# Nanobody substitutions against a TonB C-terminal domain-containing protein

The target is a TonB C-terminal domain-containing protein from Hyphomicrobiales.

Target sequence: MKRFALFGAAALFFCASSHPGFAQEKSCRQNNPVNTLEAMWDALGRCWQAPVGSKGMEVTVRFSLKRDGSLYGKPQITWLKKDGSERERKDFVASVFGALETVLPIPFTESMGKAVAGRPLTIRFSSRDPNEKTL

Starting nanobody (numbered sequentially, not by an antibody scheme): QVQLVESGGGLVQAGGSLRLSCAASGSTFKIIRSGWYRQAPGKQRELVAAIRKGQGKNYADSVKGRFTISRDNAKNTVYLQMNSLKPGDTAVYYCNLLPQEDGDFTIYWGQGTQVTVSS

The predicted pose of the binder on its target:
């Protein structure tokens, strides 16, 4: 949910009202077939952008994929860190679900799809500032 | 633990150039995505440029054609080449990065480096 702030002064976006301005985020999708766990994890994270100001936020999401790389059912939140405001937590969760919606389906090879199908995936999404110094 | 070192900021006259660097160190890791954000006084932090492993680059409209993001995988370093700088580019610039880890997507933010463009 990185709001439409990037569109403020640059252009008039009539279309942005029904889509939150992530049209170019589809360029982040994996195009070539995925045949390794490393490539699957790269693809799953590739479209995620944490909201500005999300330091300290954390959510854990659980879901499964079908053989064709699409969702099997709906993703579920299994843990949400109570940090920040309710609005900030909602924005953080929306960024995660939006990223999953954008990146899926993953284009698995036949062998990788068979190996992954139906297996639960549990993924933690966190935003941290390990080098931040108090002013 | 991951450490980010940002460098390359400073004071420059309008029309000048700067090259920002964001070097990651710590545990062995691979980077899925990196980005540069900026925050001017009294404003919200905004995305300037992003680069993704094996994929293209994204730029804010206000910097397109003037700024170039790039990555040196051997040095685990992300660069932002800033040309034709304008006073409106004055801000603290922050990098972030997303390491690849199985089931654990953690975005790390840098501490920021000041860029000041005088008229």
């Amino acid at each position: 949910m990185k709001r439409f702030a990037l569109f403020g002064a640059a252009a008039l976006f009539f279309c942005a009202s029904s889509h939150p301005g992530f049209a170019q985020e589809k360029s982040c999708r994996q195009n070539n077939p995925v045949n390794t766990l490393e490539a699957m994890w790269d693809a799953l994270g590739r479209c995620w952008q944490a909201p500005v100001g999300s330091k300290g936020m954390e959510v854990t999401v659980r879901f499964s994929l079908k053989r064709d790389g699409s969702l099997y059912g709906k993703p579920q939140i299994t843990w949400l860190k109570k940090d920040g405001s309710e609005r900030e937590r909602k924005d953080f969760v929306a960024s995660v679900f939006g990223a999953l919606e954008t990146v899926l389906p993953i284009p698995f090879t036949e062998s990788m799809g068979k190996a992954v199908a139906g297996r639960p995936l549990t993924i933690r999404f966190s935003s941290r500032d390990p080098n931040e110094k108090t002013l | 633990q991951v450490q980010l070192v940002e460098s390359g900021g400073g004071l420059v006259q309008a029309g000048g150039s700067l090259r920002l660097s964001c070097a990651a160190s710590g545990s062995t890791f691979k980077i899925i995505r990196s980005g540069w954000y900026r925050q001017a006084p009294g404003k919200q932090r905004e995305l300037v440029a992003a680069i993704r492993k094996g994929q293209g680059k994204n730029y804010a409209d206000s910097v397109k054609g003037r700024f170039t993001i790039s990555r040196d995988n051997a040095k685990n370093t992300v660069y932002l080449q800033m040309n034709s700088l304008k006073p409106g580019d004055t801000a603290v610039y922050y990098c972030n990065l997303l390491p690849q880890e199985d089931g654990d997507f953690t975005i790390y933010w840098g501490q920021g480096t000041q860029v000041t463009v005088s008229s």

All structures here are computed, and every effect on binding is judged from those models rather than measured.

## 1. G54->D

The predicted interaction made by the G54->D variant gains a lot of strength over the starting design. The glycine, in CDR2, has no stable contact with the target, whereas aspartate forms a salt bridge with target R46. That charge pair probably explains the gain, which comes even though binder K53 loses its bridge to target D42. This variant becomes the parent, the best design so far and the base for further substitutions.

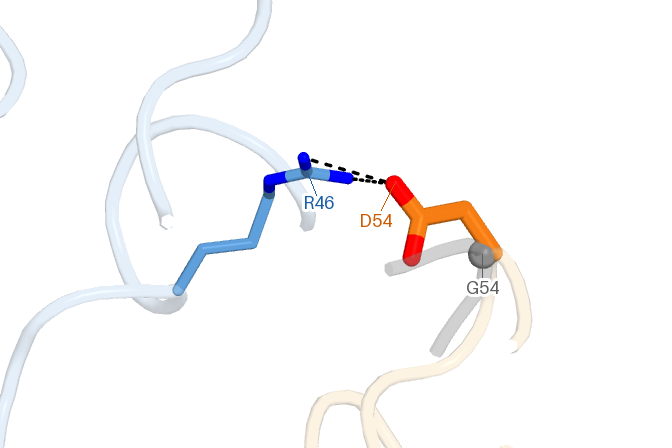
G54->D beside target R46, with the old side chain gray, the new one orange and target residues blue. Each close-up shows one of several predicted models, with close polar atoms joined by dashes; only those that persist from model to model count as bonds in the text.

## 2. I32->E + R52->L + T106->S

If you make I32->E + R52->L + T106->S, predicted binding goes down sharply. In CDR1, I32 lies against target D42, G45 and R46; glutamate touches only D42, putting like charges together. In CDR2, leucine loses the hydrogen bond from R52 to the target's S27 backbone and only grazes C28 and R46. Serine in CDR3 still hydrogen-bonds to target S126, so the other two look more suspect, though none is tested alone. The parent stays.

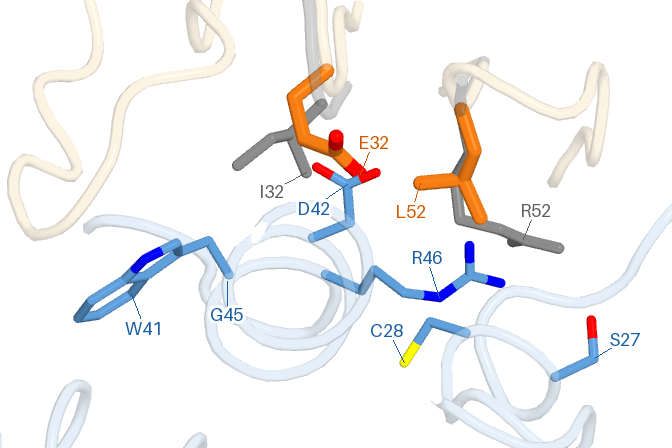
I32->E and R52->L among target S27, C28, D42, G45 and R46.

## 3. I32->Y + K53->N + G103->E

Next to the parent, the I32->Y + K53->N + G103->E variant is predicted to bind far worse. In the parent, I32 rests on the target's helix at D42, G45 and R46, K53 in CDR2 pairs with target E38, and G103 in CDR3 bonds backbone to backbone with target R124. The variant cannot be placed reliably on the target, so there are no new contacts to explain the loss, and it is dropped.

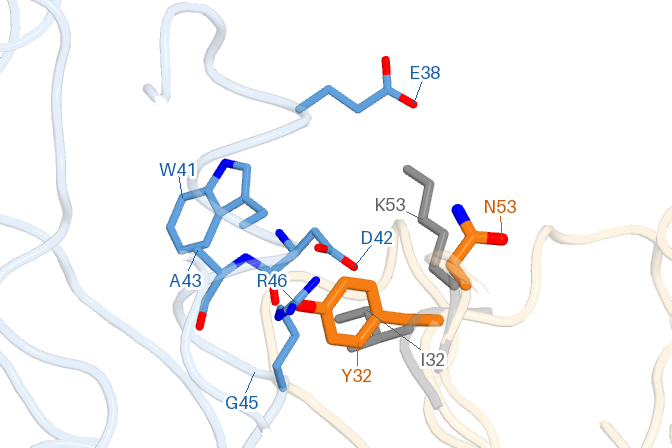
I32->Y and K53->N laid onto the parent's pose, near target E38, D42, G45 and R46.

## 4. F105->L

The modelled interaction loses a great deal of strength with F105->L. This CDR3 phenylalanine sits between the target's helix and strand, touching W41, L44, G45, W48, I123 and F125. Leucine keeps the backbone hydrogen bonds to target R124 and S126 but no longer reaches W41 or L44. It is hydrophobic too, but apparently too small to cover this patch. F105 is kept.

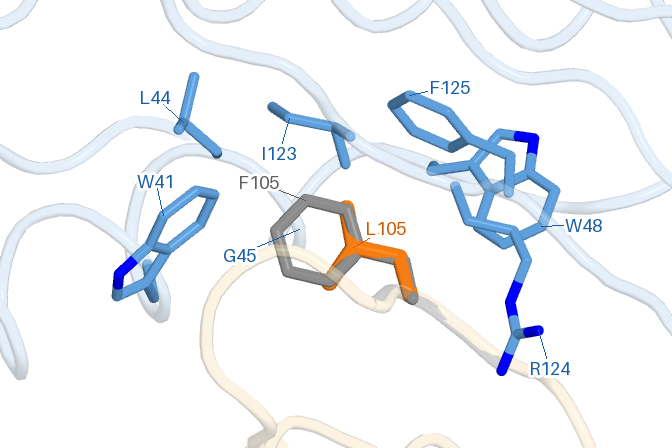
F105->L among target W41, L44, G45, W48, I123 and F125.

## 5. Y59->S + T106->R + Y108->L

Make Y59->S + T106->R + Y108->L, and computed binding goes down. Position 59 in CDR2 has no lasting target contact either way. In CDR3, arginine gives up the hydrogen bond from T106 to target S126 and brings a positive charge close to target R128, while leucine leans on R128 as Y108 does. Repulsion is a plausible cause, but the three effects cannot be separated. None is carried forward.

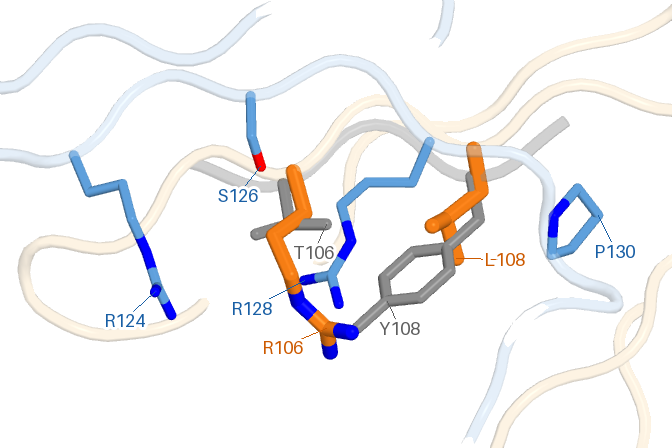
T106->R and Y108->L near target R124, S126, R128 and P130.

## 6. I107->W

Compared with the parent, the I107->W variant is expected to bind better. The CDR3 isoleucine touches target W48 and A50. Tryptophan keeps both, extends to target Q49 and S127, and preserves the backbone hydrogen bonds to S126 and R128. The broad indole ring seems to cover more surface without disturbing the strand pairing. Elsewhere, binder Q1 gains a hydrogen bond to target R128, and binder K53 loses its bridge to target E38. This is the new parent.

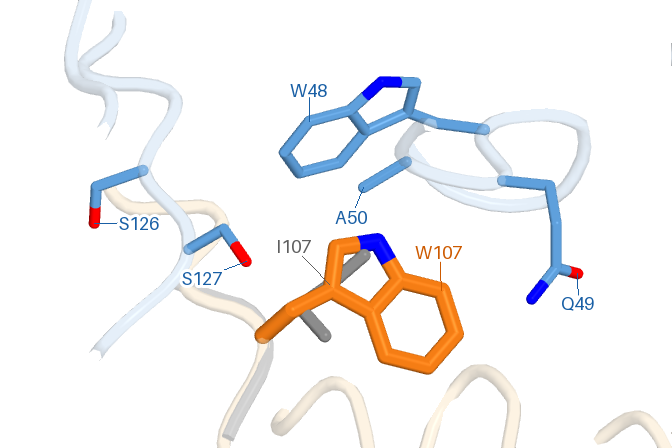
I107->W with target W48, Q49, A50, S126 and S127.

## 7. Q100->R

The predicted interaction of the Q100->R variant keeps about the strength of the parent. Glutamine, in CDR3, hydrogen-bonds to the backbone of target E38 and touches D42. Arginine lies along target E38, W41 and D42 without forming a salt bridge, and binder D102 loses a hydrogen bond to target W41. Added packing may simply offset the lost bonds. The parent is unchanged.

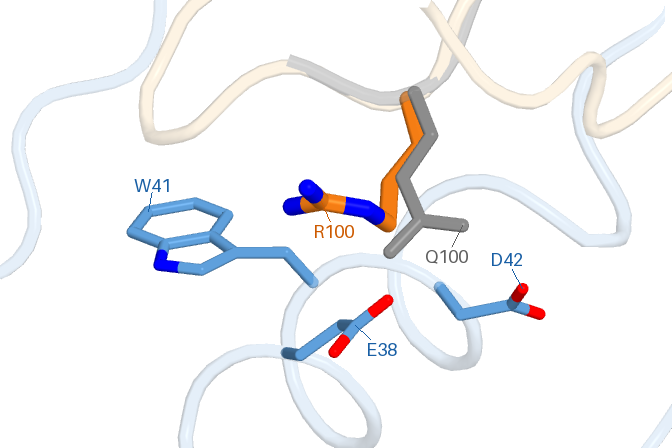
Q100->R beside target E38, W41 and D42.

## 8. G103->L

If you put G103->L into this binder, modelled binding falls steeply. Leucine retains glycine's backbone hydrogen bond to target R124 and adds contact with target W41. However, binder L98 comes away from target W48, and binder W107 from target S127. Accommodating leucine may shift CDR3 in this parent, though other contacts appear and the size of the loss is not well explained. Leucine is not kept.

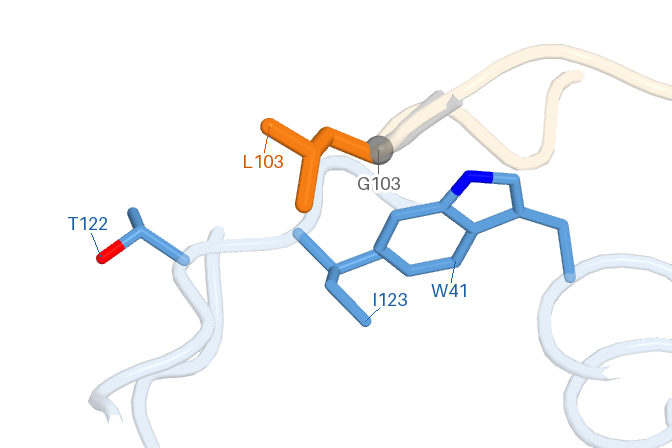
G103->L near target W41, T122 and I123.

## 9. R52->Q

Set against the parent, the R52->Q variant is predicted to bind much worse. Here R52 forms a salt bridge with target E25, bonds to the S27 backbone and touches C28, despite sitting near the target's positive R46. Glutamine contacts C28 and R46 and bonds to the R46 backbone, but loses E25 and S27. Removing the repulsion apparently does not repay what the larger side chain provides. The parent stands.

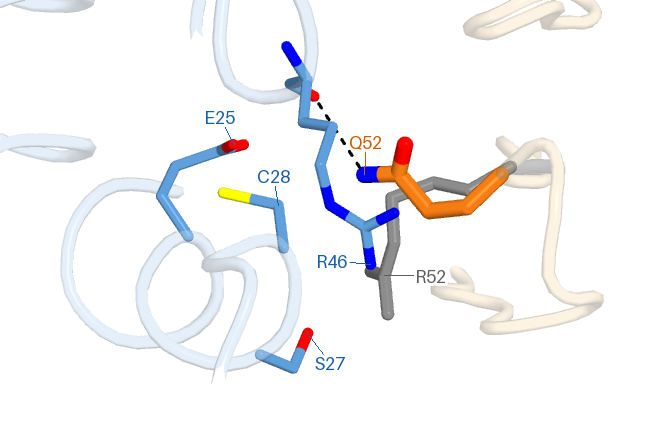
R52->Q with target E25, S27, C28 and R46.

## 10. R33->Q + F105->V + T106->L

The computed interaction weakens greatly with R33->Q + F105->V + T106->L. In the parent, R33 in CDR1 bridges to target E25 and hydrogen-bonds to Q49 and the R46 backbone, F105 covers the hydrophobic patch, and T106 bonds to target S126. No trustworthy binding arrangement emerges for the variant, and it is discarded. Valine is smaller than the leucine already tried at 105, which makes it a suspect, but any of the three could contribute.

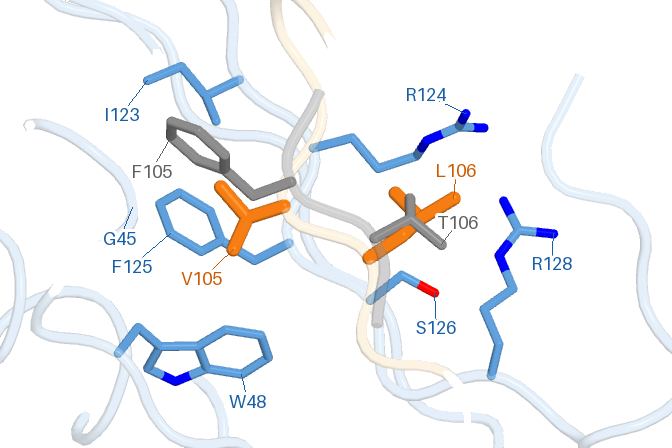
F105->V and T106->L with target G45, W48, I123, F125, S126 and R128.

## 11. T106->L

Make T106->L alone, and predicted binding goes down a long way. Threonine hydrogen-bonds to target S126 and rests against R128, while leucine hardly meets either. Binder Q1 also loses target R128 and T134, and binder W107 loses target S127. This polar face of the target strand probably offers little to a purely hydrophobic side chain. T106 stays.

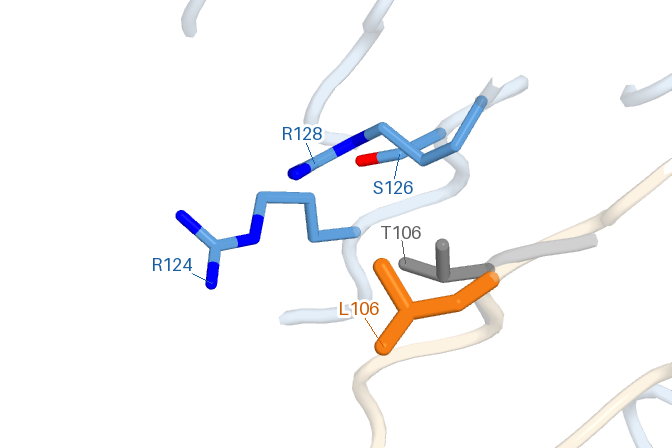
T106->L beside target R124, S126 and R128.

## 12. R52->F + Q100->R + G103->K

Next to the parent, the R52->F + Q100->R + G103->K variant binds better in the prediction. Phenylalanine gives up arginine's bonds to target E25 and S27, but lies against C28 and R46 with no charge repulsion. R100 replaces glutamine's hydrogen bond with salt bridges to target E38 and D42, and touches W41. K103 keeps the backbone bond to target R124 and also reaches W41.

No single substitution can take the credit. Q100->R alone is about neutral and forms neither bridge, so its behavior seems to depend on its neighbors. Position 103 can also evidently carry a side chain in this setting, despite the leucine result. All three go into the new parent.

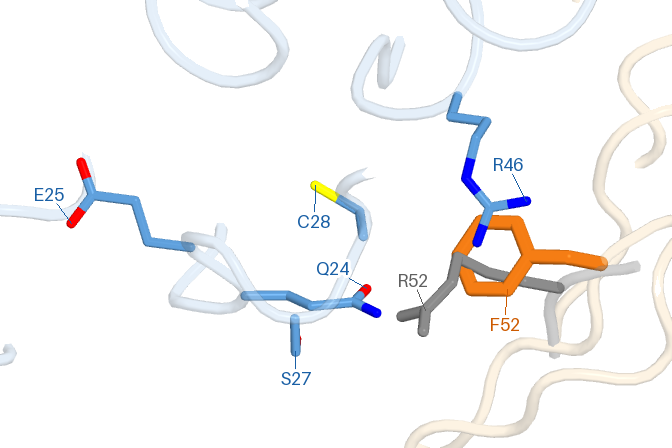
R52->F among target Q24, E25, S27, C28 and R46.

## 13. R33->Y + F52->W + F105->Y

The modelled interaction of the R33->Y + F52->W + F105->Y variant loses strength against the parent. R33 bonds to the backbone of target R46 and touches Q49, whereas tyrosine only brushes them. W52 keeps phenylalanine's contacts, adding target S27 and a bond to the R46 backbone. Y105 gains a bond to the backbone of target W41 but loses W48. The losses at 33 or 105 may outweigh the additions, though neither is isolated. The parent is retained.

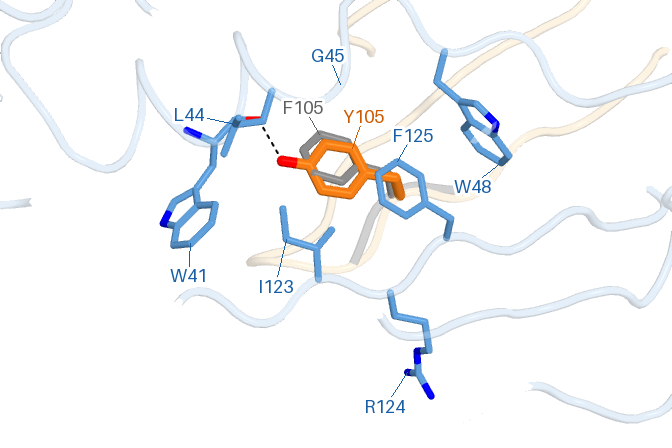
F105->Y among target W41, L44, G45, W48, I123 and F125.

## 14. F52->S

If you make F52->S, expected binding drops heavily. Phenylalanine spans target C28 and R46, while serine reaches only C28. Farther away, binder L4 loses target P130 and binder Y37 loses target F22, although other contacts form. Together with the glutamine result, this suggests that a smaller polar side chain serves this site poorly. F52 stays.

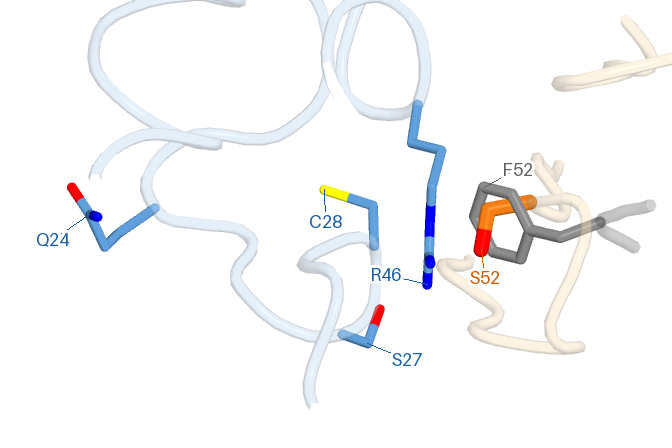
F52->S near target Q24, S27, C28 and R46.

## 15. T106->D

The T106->D variant and the parent are predicted to bind about equally well. In this parent, threonine rests on target S126 and R128. Aspartate loses S126 but adds a salt bridge to R128, apparently an even trade. Unlike leucine, it gives this polar surface a complementary partner. With no clear gain, the parent keeps threonine.

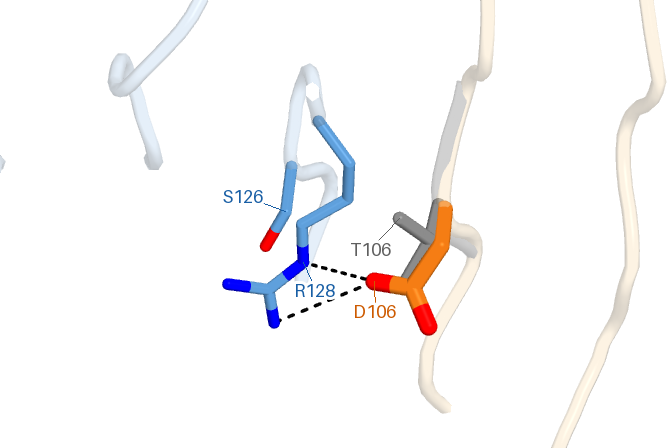
T106->D beside target S126 and R128.

## 16. K30->H

The computed interaction holds roughly the parent's strength with K30->H. The CDR1 lysine forms a salt bridge with target E38, and histidine makes no persistent target contact. That bridge seems to be worth little, perhaps because binder R100 also pairs with E38. The parent keeps lysine.

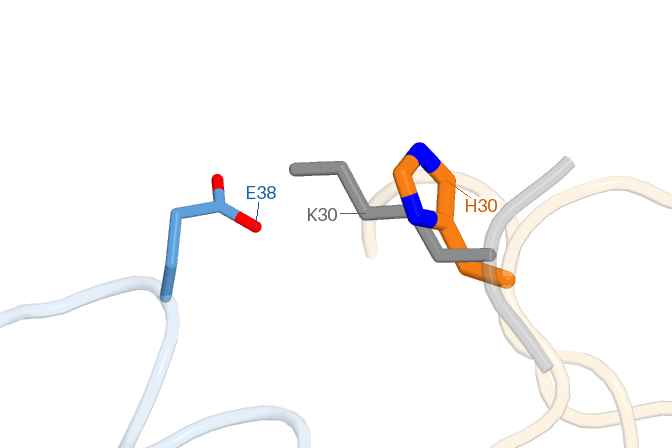
K30->H near target E38.

## The best design and what the target wants

The best design is variant 12, which carries R52->F + G54->D + Q100->R + G103->K + I107->W. Its interface is modelled with confidence, and it is predicted to bind far better than the start.

Final sequence: QVQLVESGGGLVQAGGSLRLSCAASGSTFKIIRSGWYRQAPGKQRELVAAIFKDQGKNYADSVKGRFTISRDNAKNTVYLQMNSLKPGDTAVYYCNLLPREDKDFTWYWGQGTQVTVSS

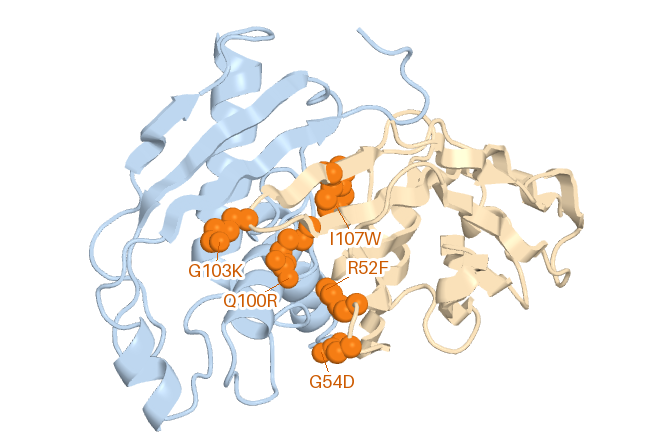
The final complex, with the target pale blue, the binder pale orange and side chains that differ from the start as orange spheres.

The predictions favor a CDR3 whose backbone at 103, 105 and 107 pairs with the target strand at R124, S126 and R128. Large aromatic side chains support it: phenylalanine at 105 against target W48, I123 and F125, and tryptophan at 107 over target W48, Q49 and A50. Between them, position 106 does best with threonine or aspartate, small polar residues facing target R128.

Along the target's helix, the models favor complementary charges, most clearly binder D54 opposite target R46. Binder R100 pairs with target E38 and D42, but an improvement appears only when it comes with F52 and K103. Position 52 favors a large side chain against target C28. Binder I32 and R33 are sensible to keep, although they are only ever replaced in combinations, while K30 looks dispensable.

The predictions argue against shrinking binder 105, putting serine or glutamine at 52, and putting leucine at 103 or 106. More tentatively, they disfavor an acid at 32 beside target D42 and a base at 106 beside target R128.